An arginine sits on a loop of our target, a DUF7426 domain-containing protein from an unclassified Curtobacterium, with acidic residues close by on either side. That loop and the neighboring helices form the site for a 65-residue helical minibinder.

Target: MTFRDYYELADPLVLPIRGKGYEIPPATASAVVRYRKYQGLIERLQAGEEGVVITDADRITDDEYQRMFLGSALDEMRADGIHPGVIEHAATTAMGDAMAGREVAERMWNSIDPKASKPEPTPAPETDSTPSPSTDEATTTS

Starting binder: QDLQKILQKILKDIFKIVTDLFKNNHPDFFKDDDDNYDVNEKVRIFWLEYIQRKIVEIVLNILRR

In silico complex, binder last:
């Protein structure tokens, strides 16, 4: 038995959307801790524990949730014009990968049937415009 | 404290309703009848947690206005 190089074992989550694979950076430890703390607060509230307070720092908005679990891929998806509902599914899948691993993430991704009770608007009204990658390579350098 | 009590009431009532709706629309997540039941349970829990977070944000935005 030999120890393999860490980078040979690194296997990032890649989510295919419209034929493009979006590489999702691993969630940071701080994102995982923040999410676990939040869920712990919710569980204590549901159990009827008194004195539980959800502070502003504890709150996780939709945008923060997406940033926590998609990292830089969020910026790429938005620049590519990916629909917010698809970005939401990607973020939740990435959360499943971070919290419980790839098999759970794959199941969450492959079961992306629409939540039947929430009608989503169709993709933006049929614009005749060709998809416009950002022609602004505004930060061709970092 | 008034906010906490209101939030707890809403969480219990709405989570029950949302869980029932989710089960009706996605019964596969609630079938623990084969070798995949542990994965299906985690998937169910994580989707419910996502919905819970959205509900909490809605309630807090309403009550803190």

All structures here are computer models, and every effect on binding is predicted from them, not measured. Each mutant is built on the best design so far and compared with it. Residues belong to the binder unless marked as the target's.

The first mutant, K12R/F15Y/F46L/W47Y, is predicted to favor binding. On helix 2, F46 lay across a broad hydrophobic patch, whereas the smaller L46 concentrates on target M95 and M108. Y47 reaches target I112 in place of tryptophan's partners, H89, T92 and M108. On helix 1, R12 and Y15 only graze target Q46. No single mutation can take the credit, and all four are carried forward.

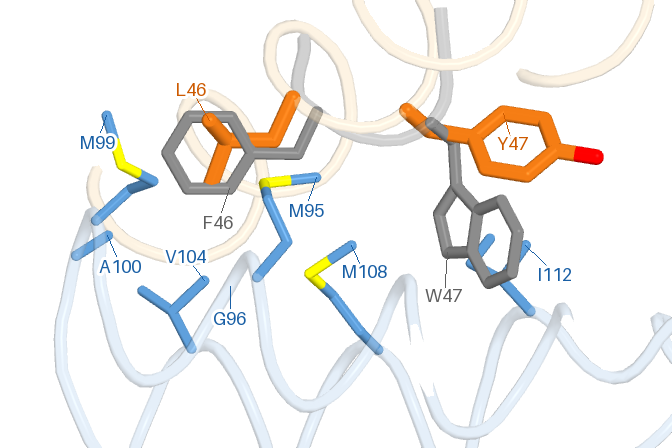
F46L/W47Y near target M95, M108 and I112, with old side chains gray, new ones orange and target residues blue, as in all close-ups. Dashes in these pictures mark polar contacts in a single prediction; a bond that most other predictions lack is treated as absent in the text.

With V39G/Y47I, predicted affinity falls. V39 nestled against target E103, V104 and R107, a surface that glycine can hardly cover, and I47 trades target I112 for M108. Glycine may also weaken the helix. We keep V39 and Y47.

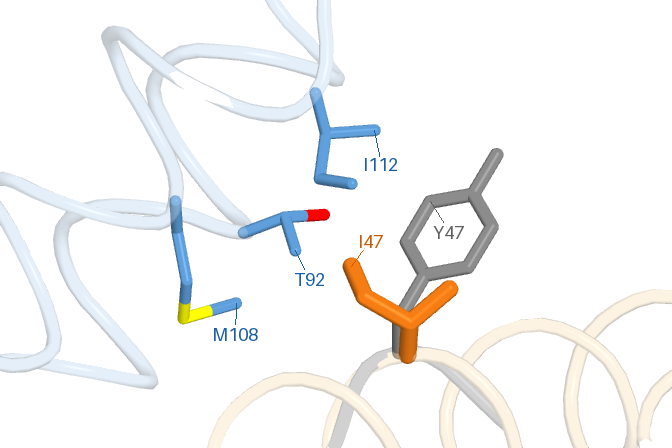
Y47I beside target T92, M108 and I112.

V43I is probably indistinguishable in predicted binding from the best design so far. Isoleucine still meets target R107 and M108 but loses V104. The extra carbon seems tolerated without being useful, so valine stays.

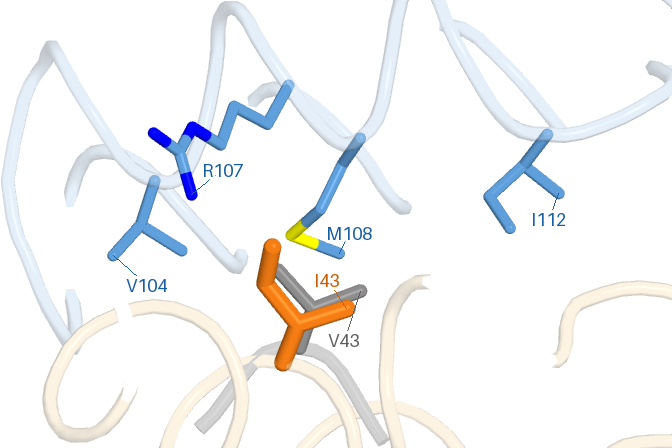
V43I among target V104, R107, M108 and I112.

E49R comes out as a predicted improvement. The glutamate on helix 2 sat close to target E43, like charge against like. Arginine retains the contact with target Q39, forms a salt bridge to E43 and hydrogen-bonds to target Q46. Turning repulsion into attraction is the likely reason for the gain, and R49 is adopted.

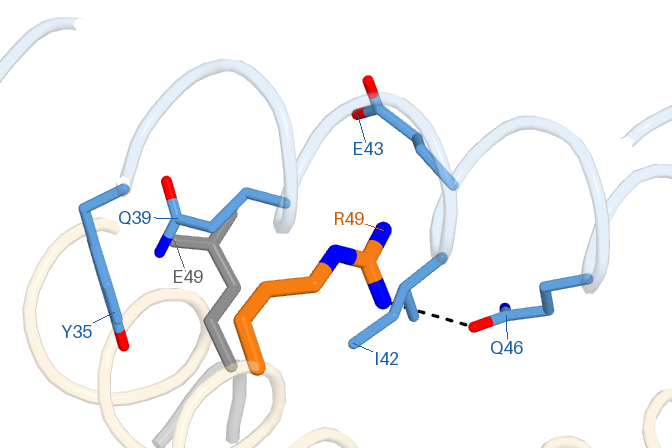
E49R facing target Q39, E43 and Q46.

For L11F/F29L/K54R/E57R, modelled binding deteriorates sharply. E57 paired with target R59 and hydrogen-bonded to target Y38 and the I60 backbone. Arginine exchanges that network for a salt bridge to target D62. Meanwhile R54 loses target E88, F11 loses target I42 and L45, and L29, in the loop, loses target S111. Any of these could contribute, and none is kept.

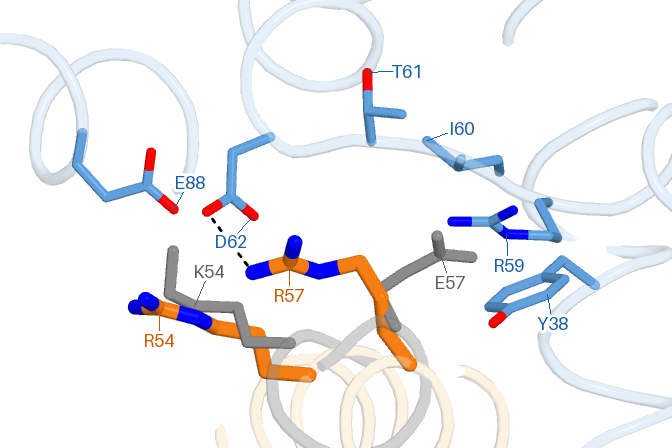
E57R/K54R near target Y38, R59, D62 and E88.

If the binder takes on H26N/Y50V, its engagement is expected to be impaired. H26 hydrogen-bonded from the loop to the backbone of target S111, while asparagine finds no lasting partner. Y50 rested against target Y65 and hydrogen-bonded to target E88, and valine, short and without a hydroxyl, only skims them. Both originals stay.

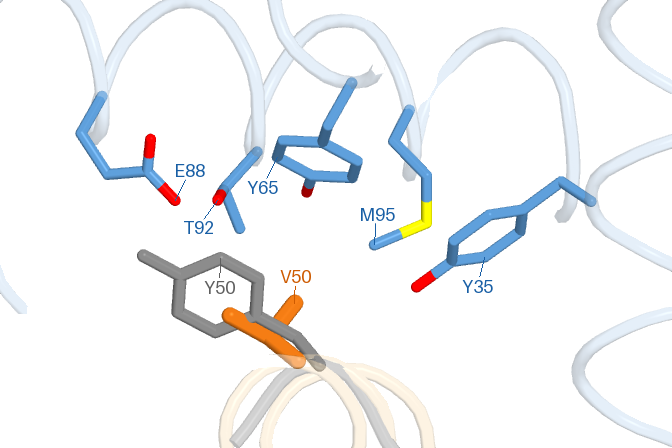
Y50V near target Y65, E88 and T92.

Q4F/K54I disfavors binding in the model. Q4 hydrogen-bonded to the backbone of target E49 and G51, which phenylalanine's side chain cannot do; it settles against target V53 and I54 instead. At position 54, isoleucine forfeits lysine's salt bridges to target D62 and E88. Polar pairings appear to be worth more here than the new hydrophobic contact, and we discard the mutant.

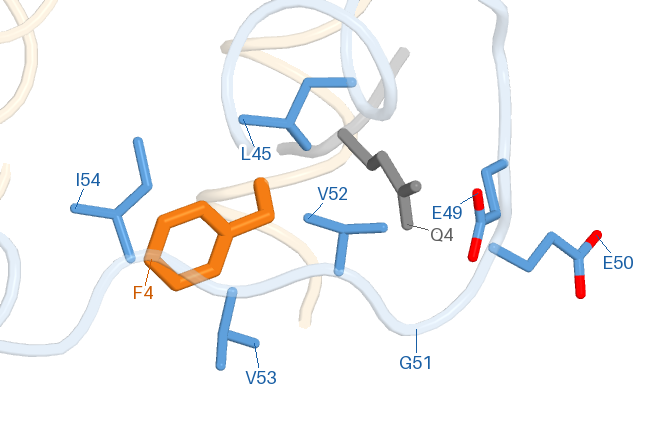
Q4F along the target loop, including E49, G51, V53 and I54.

As a result of L11R/Y47H, much predicted affinity is lost. L11 touched target I42, L45 and Q46, but arginine holds only Q46, plausibly because a charged group suits the hydrophobic pair poorly. H47, like isoleucine before it, leaves target I112 for M108. Neither mutation is retained.

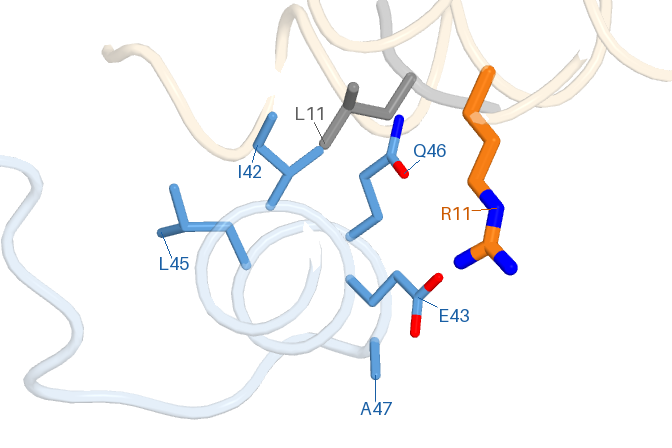
L11R beside target I42, L45 and Q46.

V56A is predicted to bind more loosely than the best design so far. Valine on helix 2 only brushed target Y38 and I54, and alanine actually picks up target I42. Some helix 1 contacts slip while others form, so the contacts offer no clear explanation. Valine remains.

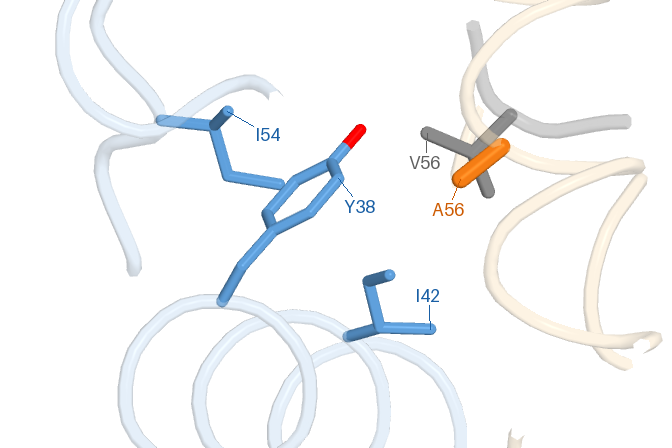
V56A near target Y38, I42 and I54.

D28W/Q52F/R53W/L60A is a large predicted step backward. Tryptophan in the loop gives up the salt bridge from D28 to target R107. On helix 2, F52 loses the hydrogen bond to target Q46, and A60 loses target I54. W53 keeps arginine's neighbors but not its salt bridge to target D62. We cannot apportion the damage, and all four are dropped.

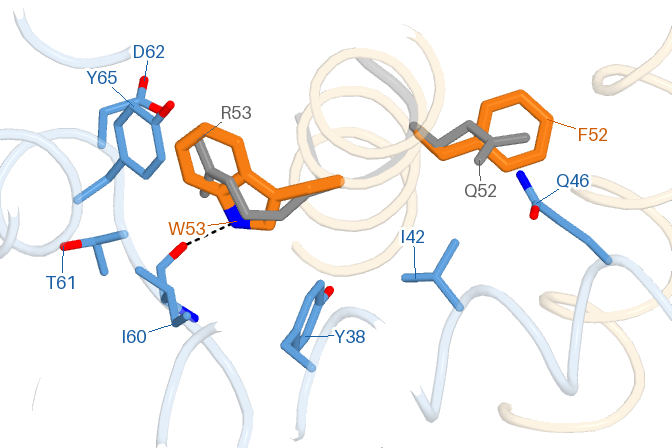
R53W/Q52F among target Y38, I42, Q46, I60, D62 and Y65.

For L7M/R53K, computed binding stays about the same. Methionine, like leucine, lightly touches target L45. K53 preserves the contacts with target Y38, I60 and Y65 and the hydrogen bond to the I60 backbone, though it loses the D62 salt bridge. That bridge may therefore be dispensable, although a new one from R64 to target D56 could compensate. We stay with L7 and R53.

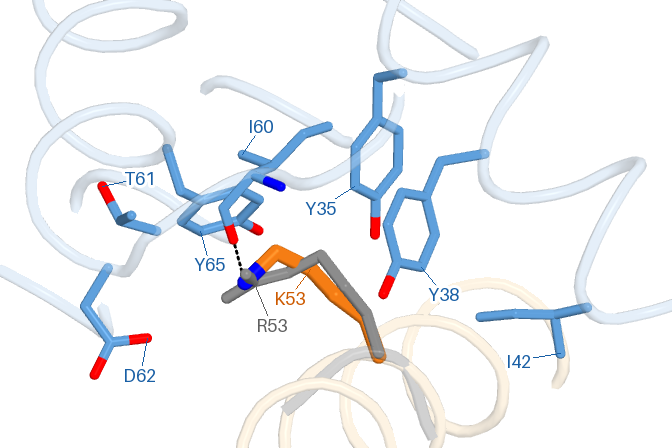
R53K beside target Y38, I60, D62 and Y65.

If the binder takes on Q4E/N36D, its engagement is expected to be enhanced. N36, early in helix 2, had no stable partner, whereas aspartate forms a salt bridge with target R107 despite the nearby negative charge of target E103. E4 keeps target E50 and the G51 backbone bond but releases L45 and E49. The new bridge is a plausible cause, though it is never tested alone. Both mutations go forward.

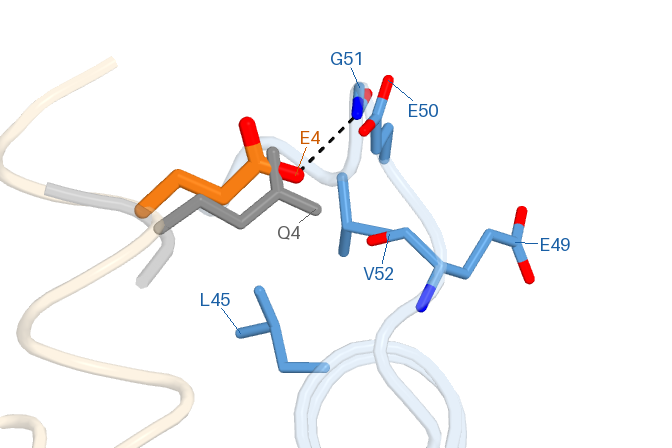
Q4E near target L45, E49, E50 and G51.

R49G/R64S is predicted to disfavor binding strongly. Glycine abandons the salt bridge to target E43 and the hydrogen bond to target Q46, and it may loosen helix 2. S64 removes a repulsion with target R59 but makes no lasting contact. Position 49 is thus the likelier source of the loss, and both arginines stay.

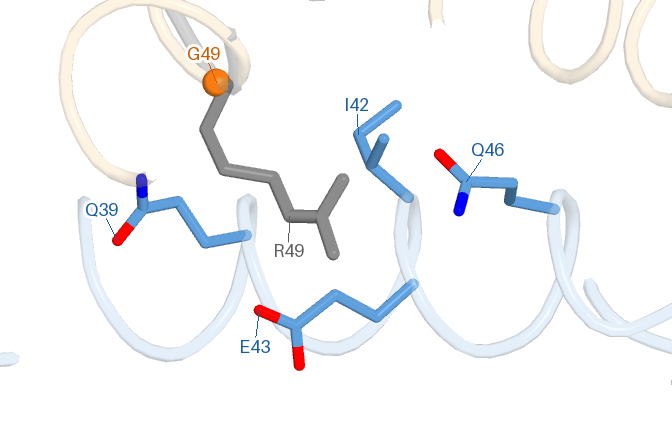
R49G facing target Q39, E43 and Q46.

With L7S, modelled affinity drops steeply. Leucine on helix 1 now lies against target L45, while serine makes no steady contact, and E4 also lets go of the target loop. We infer that a sizeable hydrophobic side chain helps seat this end of the helix, consistent with the tolerance of methionine. L7 is retained.

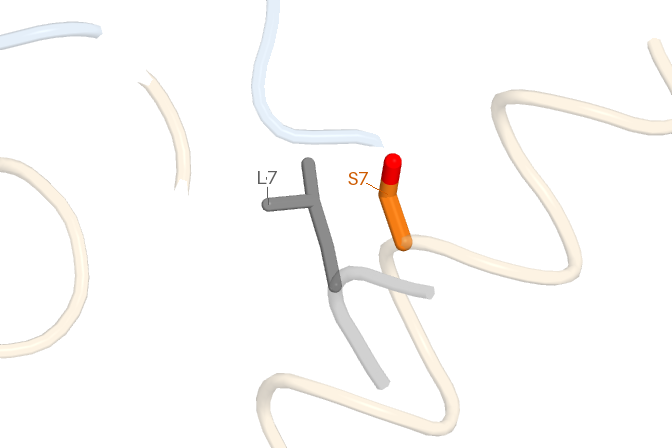
L7S, with the old binder laid onto the new pose and no target residue close enough to draw.

Q8Y is predicted to be a weaker binder than the best design so far. Glutamine touched target L45 and hydrogen-bonded to the backbone of target E49. Tyrosine gives up both, keeps target G48 and adds target Q46. The slimmer amide seems better matched to this loop edge, so we keep it.

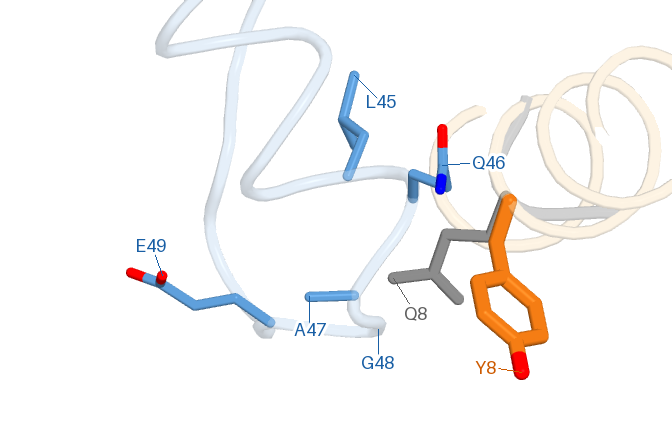
Q8Y near target L45, Q46, G48 and E49.

E4Q/L11I/Y50R/N61D shows a large predicted regression. Some of its contacts look attractive: R50 forms a salt bridge with target E88, D61 turns a hydrogen bond with target R59 into a salt bridge, and Q4 regains target L45. Yet I11 loses target I42 and only grazes L45. Weaker helix 1 packing or the missing ring at position 50 may outweigh the new bridges. The mutant is set aside.

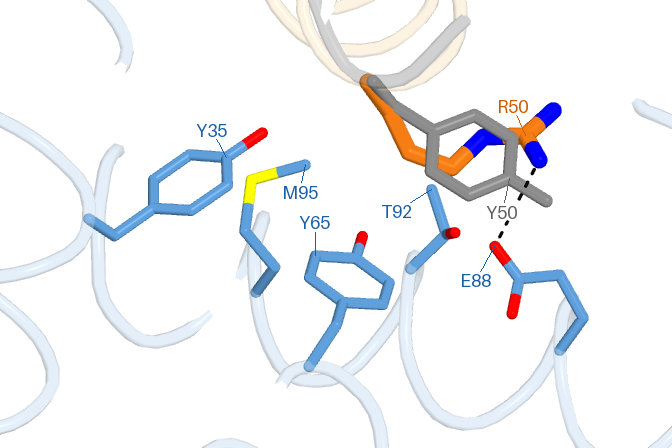
Y50R among target Y65, E88 and T92.

For E4Y/L7A/E57F/R64E, predicted binding deteriorates greatly. Y4 loses the backbone bond to target G51, and A7, like serine, loses target L45. F57 replaces glutamate's polar network with a contact to target T61. E64 does pair with target R59, but it also approaches the like charge of target D56. None of these is adopted.

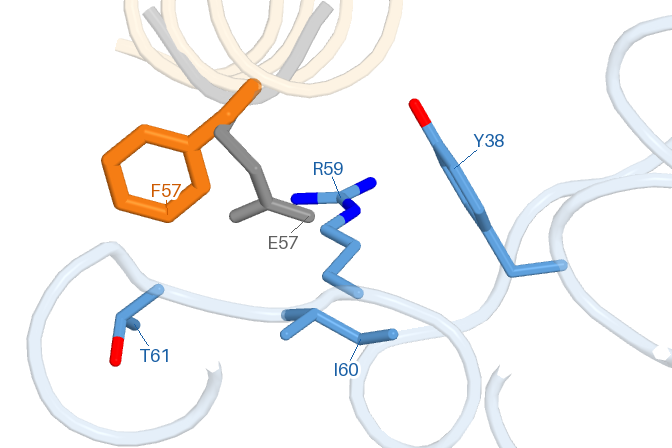
E57F near target Y38, R59, I60 and T61.

The best design overall carries Q4E/K12R/F15Y/N36D/F46L/W47Y/E49R. It is predicted to bind far better than the start, with a confidently modelled interface.

Final binder: QDLEKILQKILRDIYKIVTDLFKNNHPDFFKDDDDDYDVNEKVRILYLRYIQRKIVEIVLNILRR

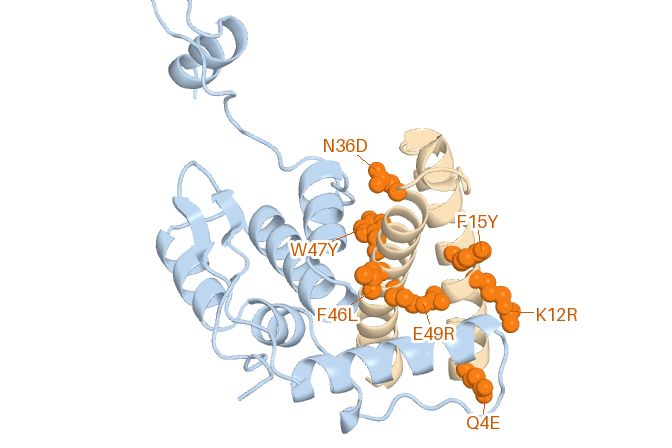
The final complex, with the target pale blue, the binder pale orange and the side chains that differ from the start as orange spheres.

What does this target want? The predictions favor leucines at binder positions 7 and 11 against target L45 and I42, with E4 and Q8 hydrogen-bonding to the adjacent loop backbone. On helix 2 they favor V39, valine or isoleucine at 43, L46 and Y47 over the patch running from target M95 to I112, along with Y50 against target Y65, V56 by target Y38, and arginine or lysine at 53.

Around this packing, the predictions favor matched charges: R49 for target E43, E57 for target R59, K54 for target D62 and E88, and D36 for target R107. They argue against an acid at 49, small residues at 7 or 56, and tyrosine at 8. Less certainly, since the evidence comes from combined mutations, they also discourage replacing L11, Y50 or E57 and putting glycine in helix 2.